# A sheet against the helices of a kinesin light chain

This site on the kinesin light chain of Crepidotus variabilis posed a problem of mixed chemistry: its helices displayed leucine, valine, alanine and phenylalanine beside charged and polar side chains. A 65-residue minibinder had to accommodate both from the face of a β-sheet. All structures and outcomes here were predicted, not measured.

Target sequence: MNKDGEAERLLLQVIEGSKSALGDEDVDTLDAAEVLASFYISKERWDEAEPLLSQSIESRKKTNRQGPSHPATLRSMEILANLYMGMARWEEAATVLEEIVTKRDALTQLGPDHPHTFRSIDLLSQVYRKLERWGEMDGLRRRMLRARTRN

Starting binder: MSDLRATVVPQPDGDLPVLYRPDDEDADPDDVVRVIAAAFPGFEVDFLALLGDTGYALLRLRRRR

Folding the sequences together gives this model.
Amino acid sequence: MNKDGEAERLLLQVIEGSKSALGDEDVDTLDAAEVLASFYISKERWDEAEPLLSQSIESRKKTNRQGPSHPATLRSMEILANLYMGMARWEEAATVLEEIVTKRDALTQLGPDHPHTFRSIDLLSQVYRKLERWGEMDGLRRRMLRARTRN
Amino acid sequence: MSDLRATVVPQPDGDLPVLYRPDDEDADPDDVVRVIAAAFPGFEVDFLALLGDTGYALLRLRRRR
């Protein structure tokens, strides 16, 4: 068995063991599923990655400890956006990234200058360029410029 | 208390998979192997996959012998 096949097997074992010991919606179980999805993305196995991410995000949105705007939920959604970008599903990527930017803007401790917000804006700008949504891309550039000069 | 963010689940075949997220975002595979080997003496530690954008490392630990 090559290293990729062994990695997949062991990741599946980590997920199953975590489900058994901690439960399907435990943060460690969700993190492990997200890592397996990232592994599949790196191998361009898109169809295997998408349901893992969708299920993880849905679980994080429901949990009392996390929820729709929790940083871990938004990080999982960013991975889903990367999946859509890898598949050239630009409109679906834009929809997800727009939600991420909106929610990160609403968090009082992040704001437009926070590195996580800047990363989301950079990804969304790339997606807008692929969609030829130039006005929206320019809006993001002006927003980033204003954040730099405000300080 | 350690801030080691690792998922460790016993396996029937004696291999111990460890899913670890180092605090240092620039950590490379050799860095994570050293950290995990220090934390789990008596194990042979191999890096199998990931890091990069994910920030996670998957390691396989095998008890010596």

Each design added two binder substitutions to the working design, the best so far, so neither could be judged alone.

## Across the sheet

The first design combined F47N and L48Q on strand 3. Phe47 had grazed target Lys3, while Leu48 lay against target Glu6 and Ala7. The pair seemed to diminish predicted affinity greatly. No reliable binding mode emerged, perhaps because two amides replaced nonpolar surface.

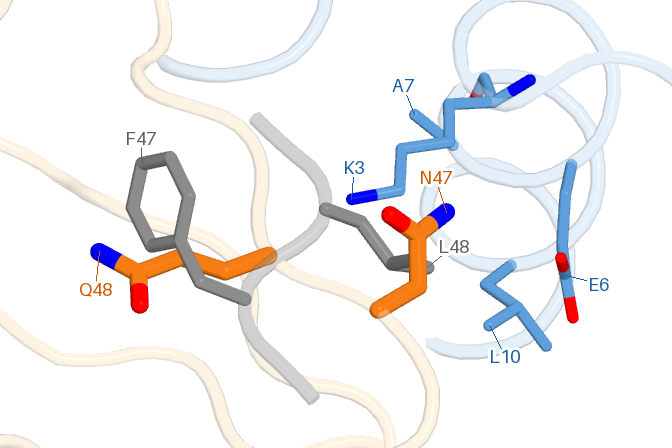
L48Q and F47N, overlaid on the earlier pose near target Lys3, Glu6, Ala7 and Leu10, with old side chains gray, new ones orange and target residues blue. Throughout, dashed lines are the polar contacts of just the one model drawn; the text counts only contacts that most of the models share.

D13R changed a loop residue without steady target contact, and L19H changed a strand 2 leucine touching target Ala32 and Val35. In the working design, they shifted predicted binding very unfavorably. The binder's placement became uncertain; a polar imidazole probably suited that greasy patch poorly.

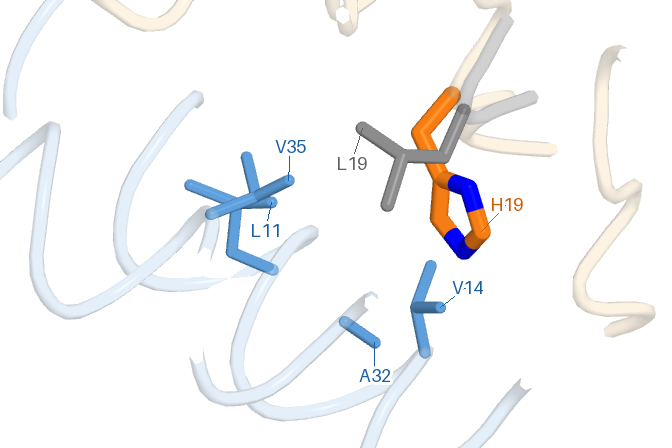
L19H, overlaid on the earlier pose beside target Leu11, Val14, Ala32 and Val35.

Next came Q11D and L58F. Gln11 had brushed target Gln13, and Leu58, on strand 4, rested on target Ala7 and Leu11. With these, the modelled binder appeared to bind far less tightly. It found no dependable position, possibly because a rigid ring crowded the helix.

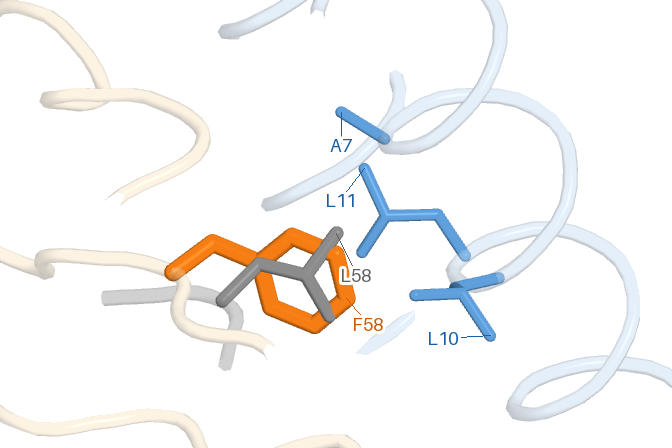
L58F beside target Ala7, Leu10 and Leu11.

P17K replaced a proline lying on target Leu10 and Val14, while L58P replaced the same strand 4 leucine. The predicted verdict was a large loss, with no trustworthy complex. Lysine brought charge to a nonpolar surface, and proline lacks the backbone NH used in strand pairing; either could have been responsible.

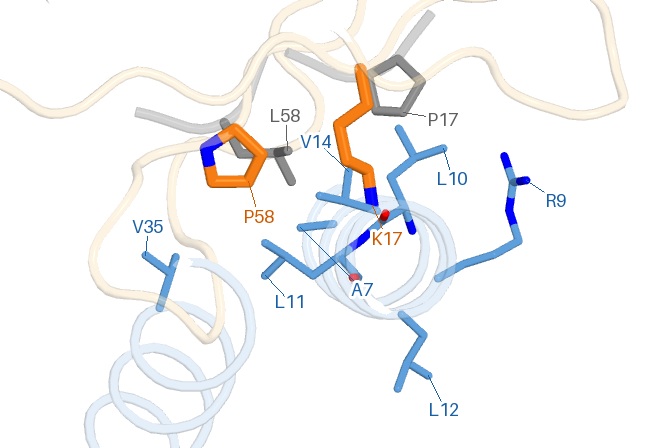
L58P and P17K, overlaid on the earlier pose near target Ala7, Leu10, Leu11 and Val14.

## The rim and the valine patch

F47L and D53E altered the light contact with target Lys3 and a loop residue with no steady partner. For this variant, predicted affinity held steady. Leu47 made a backbone hydrogen bond to Lys3, Glu53 skimmed target Ser38, Ile79 and Asn82, and binder Leu51 took over from Leu50 against target Val35 and Phe39. These changes apparently offered no net benefit, and neither substitution was kept.

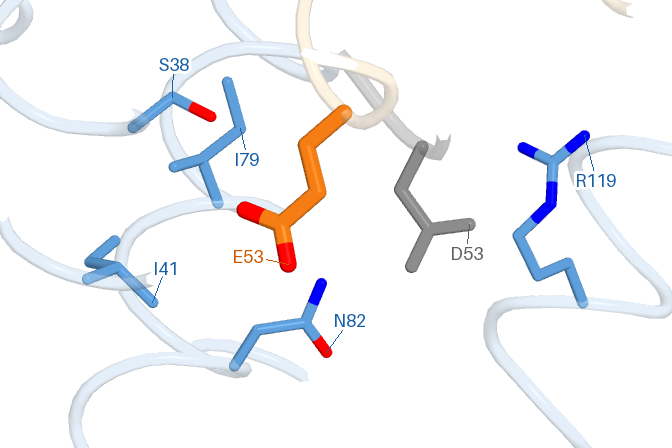
D53E near target Ser38, Ile79 and Asn82.

Y56K, at a tyrosine covering target Val35, was paired with L58P, at the contact with target Ala7 and Leu11. This change was classed as strongly destabilizing for predicted binding. No convincing arrangement remained, plausibly because strand 4 lost two packing residues and gained a proline.

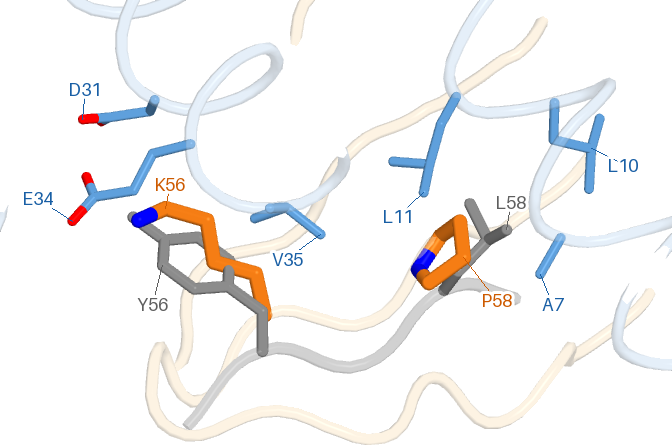
L58P and Y56K near target Ala7, Leu11, Asp31 and Val35.

L19H returned, at the contact with target Ala32 and Val35, alongside R21A, which removed a positive charge near target Arg75. Together they seemed to weaken predicted affinity severely. Docking was again uncertain, so any relief of repulsion was apparently insufficient. Both designs containing His19 had now fared badly, casting suspicion on it.

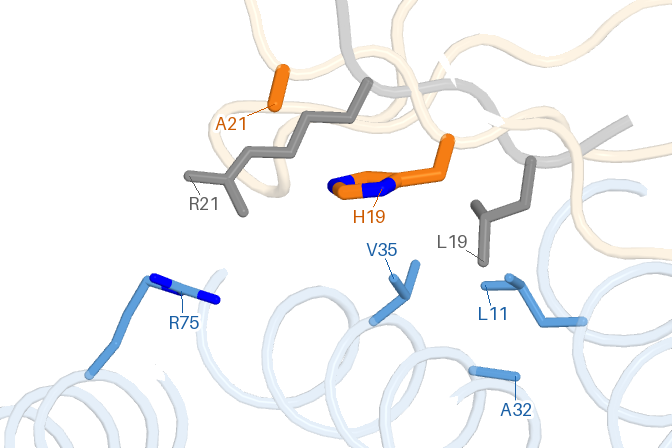
L19H and R21A near target Leu11, Ala32, Val35 and Arg75.

## Strand 3 and its neighbors

P17A and L48Y changed the residues touching target Leu10 and Val14, and target Glu6 and Ala7, respectively. Placed in the working design, still the starting sequence, they shifted predicted binding favorably and were carried forward. The binder repositioned: Ala17 retained Leu10, Tyr48 made a backbone hydrogen bond to target Lys3, and binder Leu19 reached Val14. Binder Asp15 no longer sat near the like-charged Glu6. The gain may have come from this overall reseating.

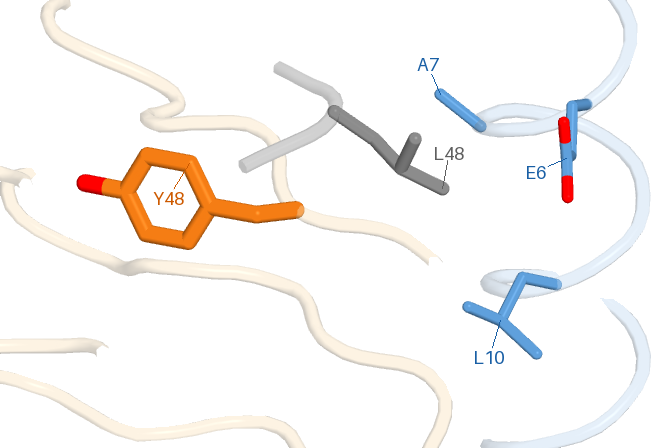
L48Y near target Glu6, Ala7 and Leu10.

Y48V then replaced that hydrogen-bonding tyrosine, and L51F replaced a leucine touching target Leu11. With both, the modelled binder appeared to bind more tightly, and this became the working design. Val48 met target Glu6, Ala7 and Leu10, while Phe51 spanned target Leu11, Val35 and Phe39. Valine favors strands, and the ring's broad reach probably helped offset the contacts lost by binder Phe47.

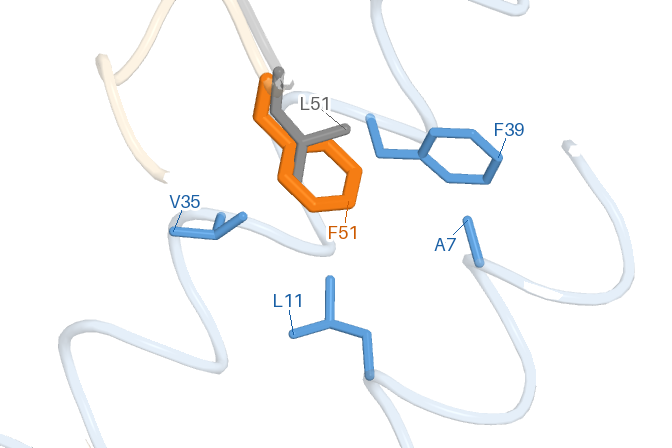
L51F among target Ala7, Leu11, Val35 and Phe39.

Q11P and Y56P put prolines where Gln11 had brushed target Leu10 and Gln13 and Tyr56 had covered target Val35. The computed verdict was a heavy loss. Pro56 still touched Val35, and binder Arg21 gained a salt bridge to target Asp31, but Val48 lost target Ala7. The contacts hardly explained so large a drop; disturbed strand pairing might have.

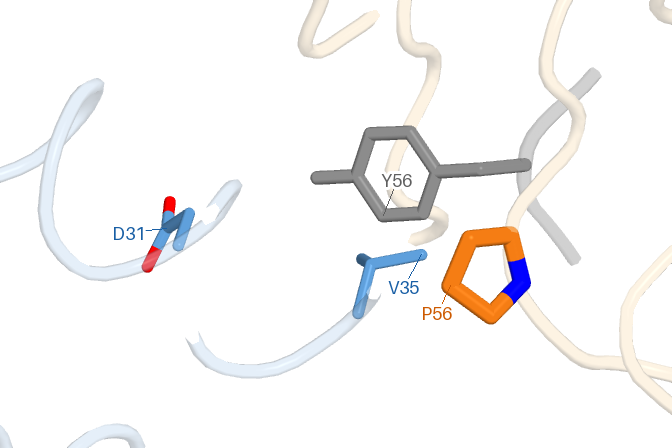
Y56P beside target Asp31 and Val35.

## The nonpolar center

V9T changed a valine against target Val14 and Gly17, and L58Y changed the leucine now touching target Ala7, Leu10 and Leu11. Predicted affinity for this variant declined steeply. Its orientation could not be settled. Both substitutions brought hydroxyls to nonpolar contacts, and tyrosine may also have been too large.

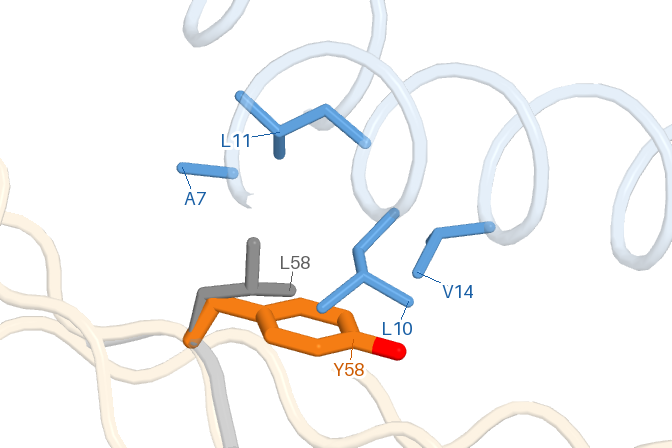
L58Y near target Ala7, Leu10, Leu11 and Val14.

F51G removed the ring spanning target Leu11, Val35 and Phe39, while L59F enlarged a residue at the edge of target Leu10. The pair was predicted to be strongly destabilizing for binding. Gly51 only skimmed target Val35 and Ser38, Phe59 found no steady partner, and binder Ala17 and Leu19 lost contacts. Removing the ring probably loosened the surrounding packing.

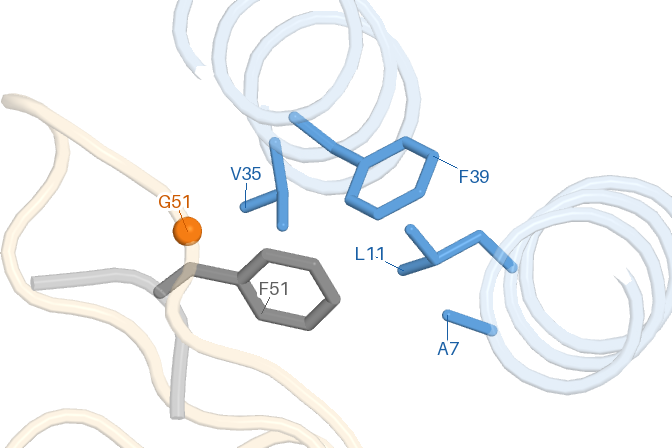
F51G near target Ala7, Leu11, Val35 and Phe39.

T7W and T54L enlarged two threonines, the first lightly touching target Val14, Ser18 and Asp28, the second resting on target Val35. They seemed to diminish predicted affinity. Trp7 lay against Val14, Asp28 and target Asp31, and Leu54 extended to target Ser38 and Ile79. However, binder Ala17, Leu19 and Val48 each lost a partner, suggesting that bulk at the rim disturbed the center.

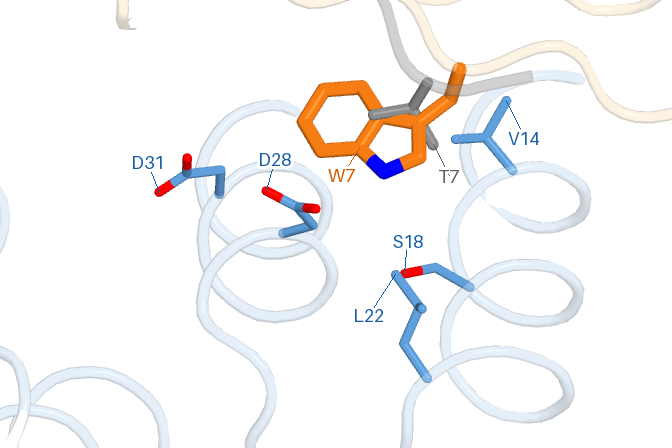
T7W near target Val14, Ser18, Asp28 and Asp31.

A17G removed the methyl touching target Leu10, and L58F again altered the contact with target Ala7, Leu10 and Leu11. In the working design, they moved predicted binding sharply downward. No credible complex formed. Glycine may have loosened strand 2, although this second result with Phe58 also suggested crowding.

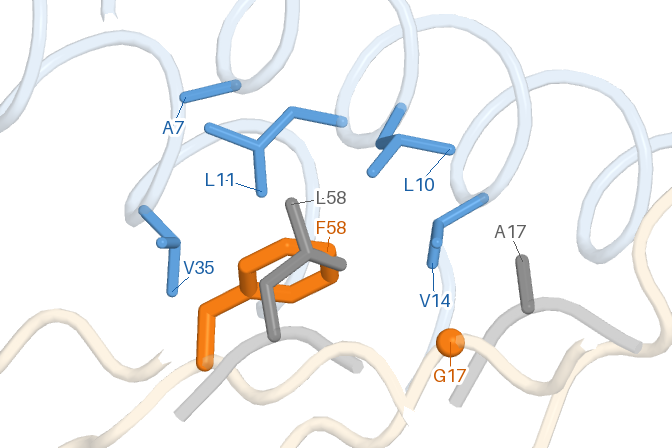
L58F and A17G near target Ala7, Leu10, Leu11 and Val14.

V9I and L58M were conservative substitutions, facing target Val14 and Gly17 and the target's Ala7, Leu10 and Leu11 cluster, respectively. With them, the modelled binder appeared to bind less tightly. Ile9 kept the same partners, but Met58 exchanged Ala7 for Val14, and binder Ala17 and Arg60 lost Leu10. Shape apparently mattered even among nonpolar residues.

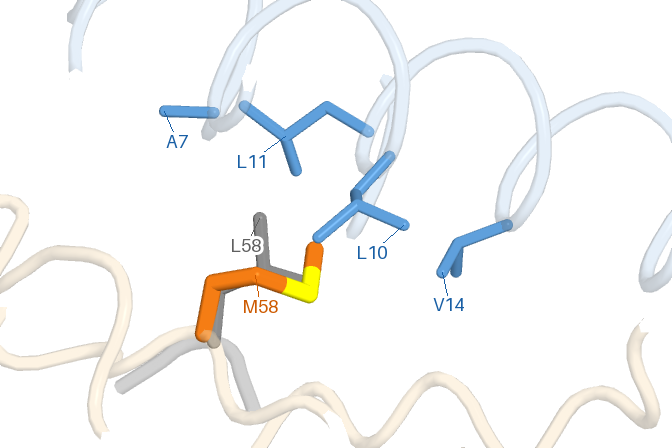
L58M beside target Ala7, Leu10, Leu11 and Val14.

## Polar and nonpolar boundaries

Q11R lengthened the residue brushing target Leu10 and Gln13, while T54V swapped a hydroxyl for a methyl beside target Val35. The predicted verdict was a gain, and both joined the working design. Arg11 lay along Leu10 and hydrogen-bonded to Gln13; Val54 touched Val35 and target Ser38. Arginine's hydrocarbon stem and polar tip plausibly matched this boundary, while valine added nonpolar surface without extra bulk.

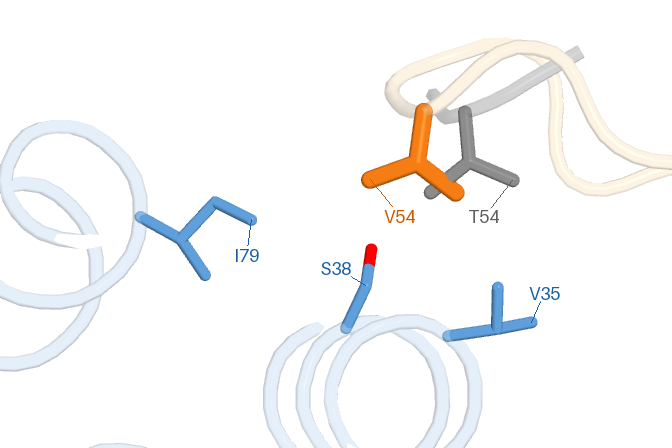
T54V near target Val35, Ser38 and Ile79.

L19K changed the leucine now contacting target Leu11, Val14, Ala32 and Val35, and V54I enlarged the valine against target Val35 and Ser38. This variant's predicted affinity fell drastically. The binder had no reliable placement, and burying a charge at position 19 seemed the likelier cause, consistent with the histidine designs.

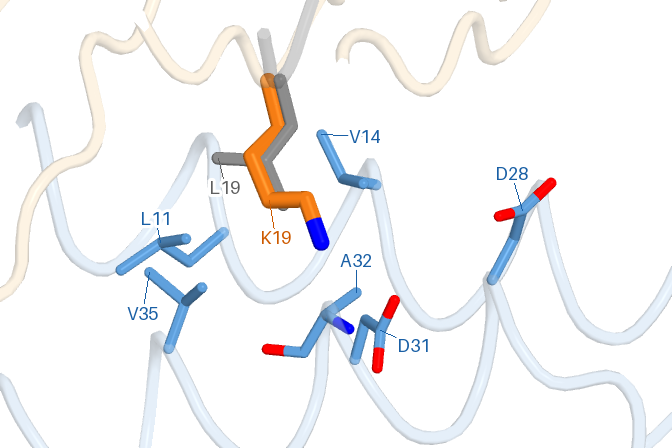
L19K among target Leu11, Val14, Ala32 and Val35.

F47L, at the faint contact with target Lys3, was combined with F51Q, at the ring on target Leu11, Val35 and Phe39. The change was classed as destabilizing for predicted binding. Leu47 had no steady contact. Gln51 kept Val35 and Phe39 and hydrogen-bonded to target Ser38, but both it and binder Leu19 lost Leu11. Since F47L had been tolerated in an earlier pairing, the missing ring was the likelier cause.

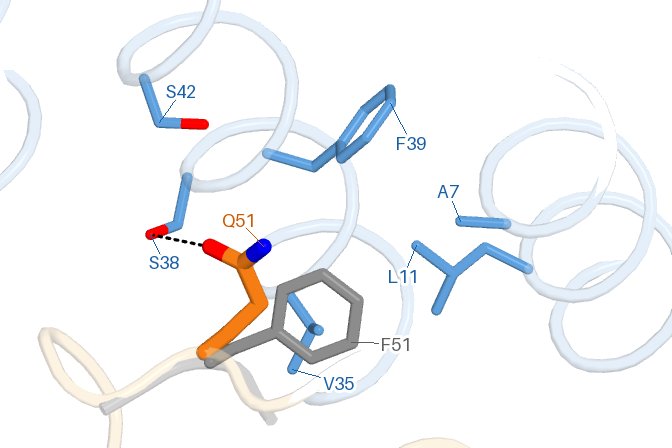
F51Q near target Leu11, Val35, Ser38 and Phe39.

## What the target asked of a binder

The best design carried Q11R, P17A, L48V, L51F and T54V. It was predicted to bind far better than the start, through a confidently modelled interface.

Final binder: MSDLRATVVPRPDGDLAVLYRPDDEDADPDDVVRVIAAAFPGFEVDFVALFGDVGYALLRLRRRR

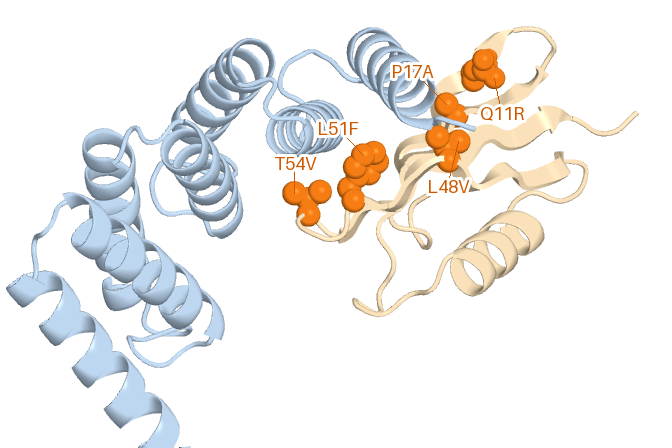
The final complex, with the target pale blue, the binder pale orange and side chains differing from the start as orange spheres.

The predictions favored a closely fitted nonpolar center: binder Leu19 against target Leu11, Val14, Ala32 and Val35; Leu58 against target Ala7, Leu10 and Leu11; and aromatic Phe51 across target Leu11, Val35 and Phe39. Small nonpolar residues at binder positions 9, 17, 48 and 54 surrounded it. Polar groups suited the edges, where binder Arg11 and Tyr56 hydrogen-bonded to target Gln13 and Asp31, respectively, and binder Arg60 formed a salt bridge with target Glu6.

With the caution that every substitution came paired, the predictions disfavored polar or charged residues at binder position 19, loss of the ring at 51, any tested replacement of Leu58, new prolines or glycines in the strands, and rim bulk that cost central packing.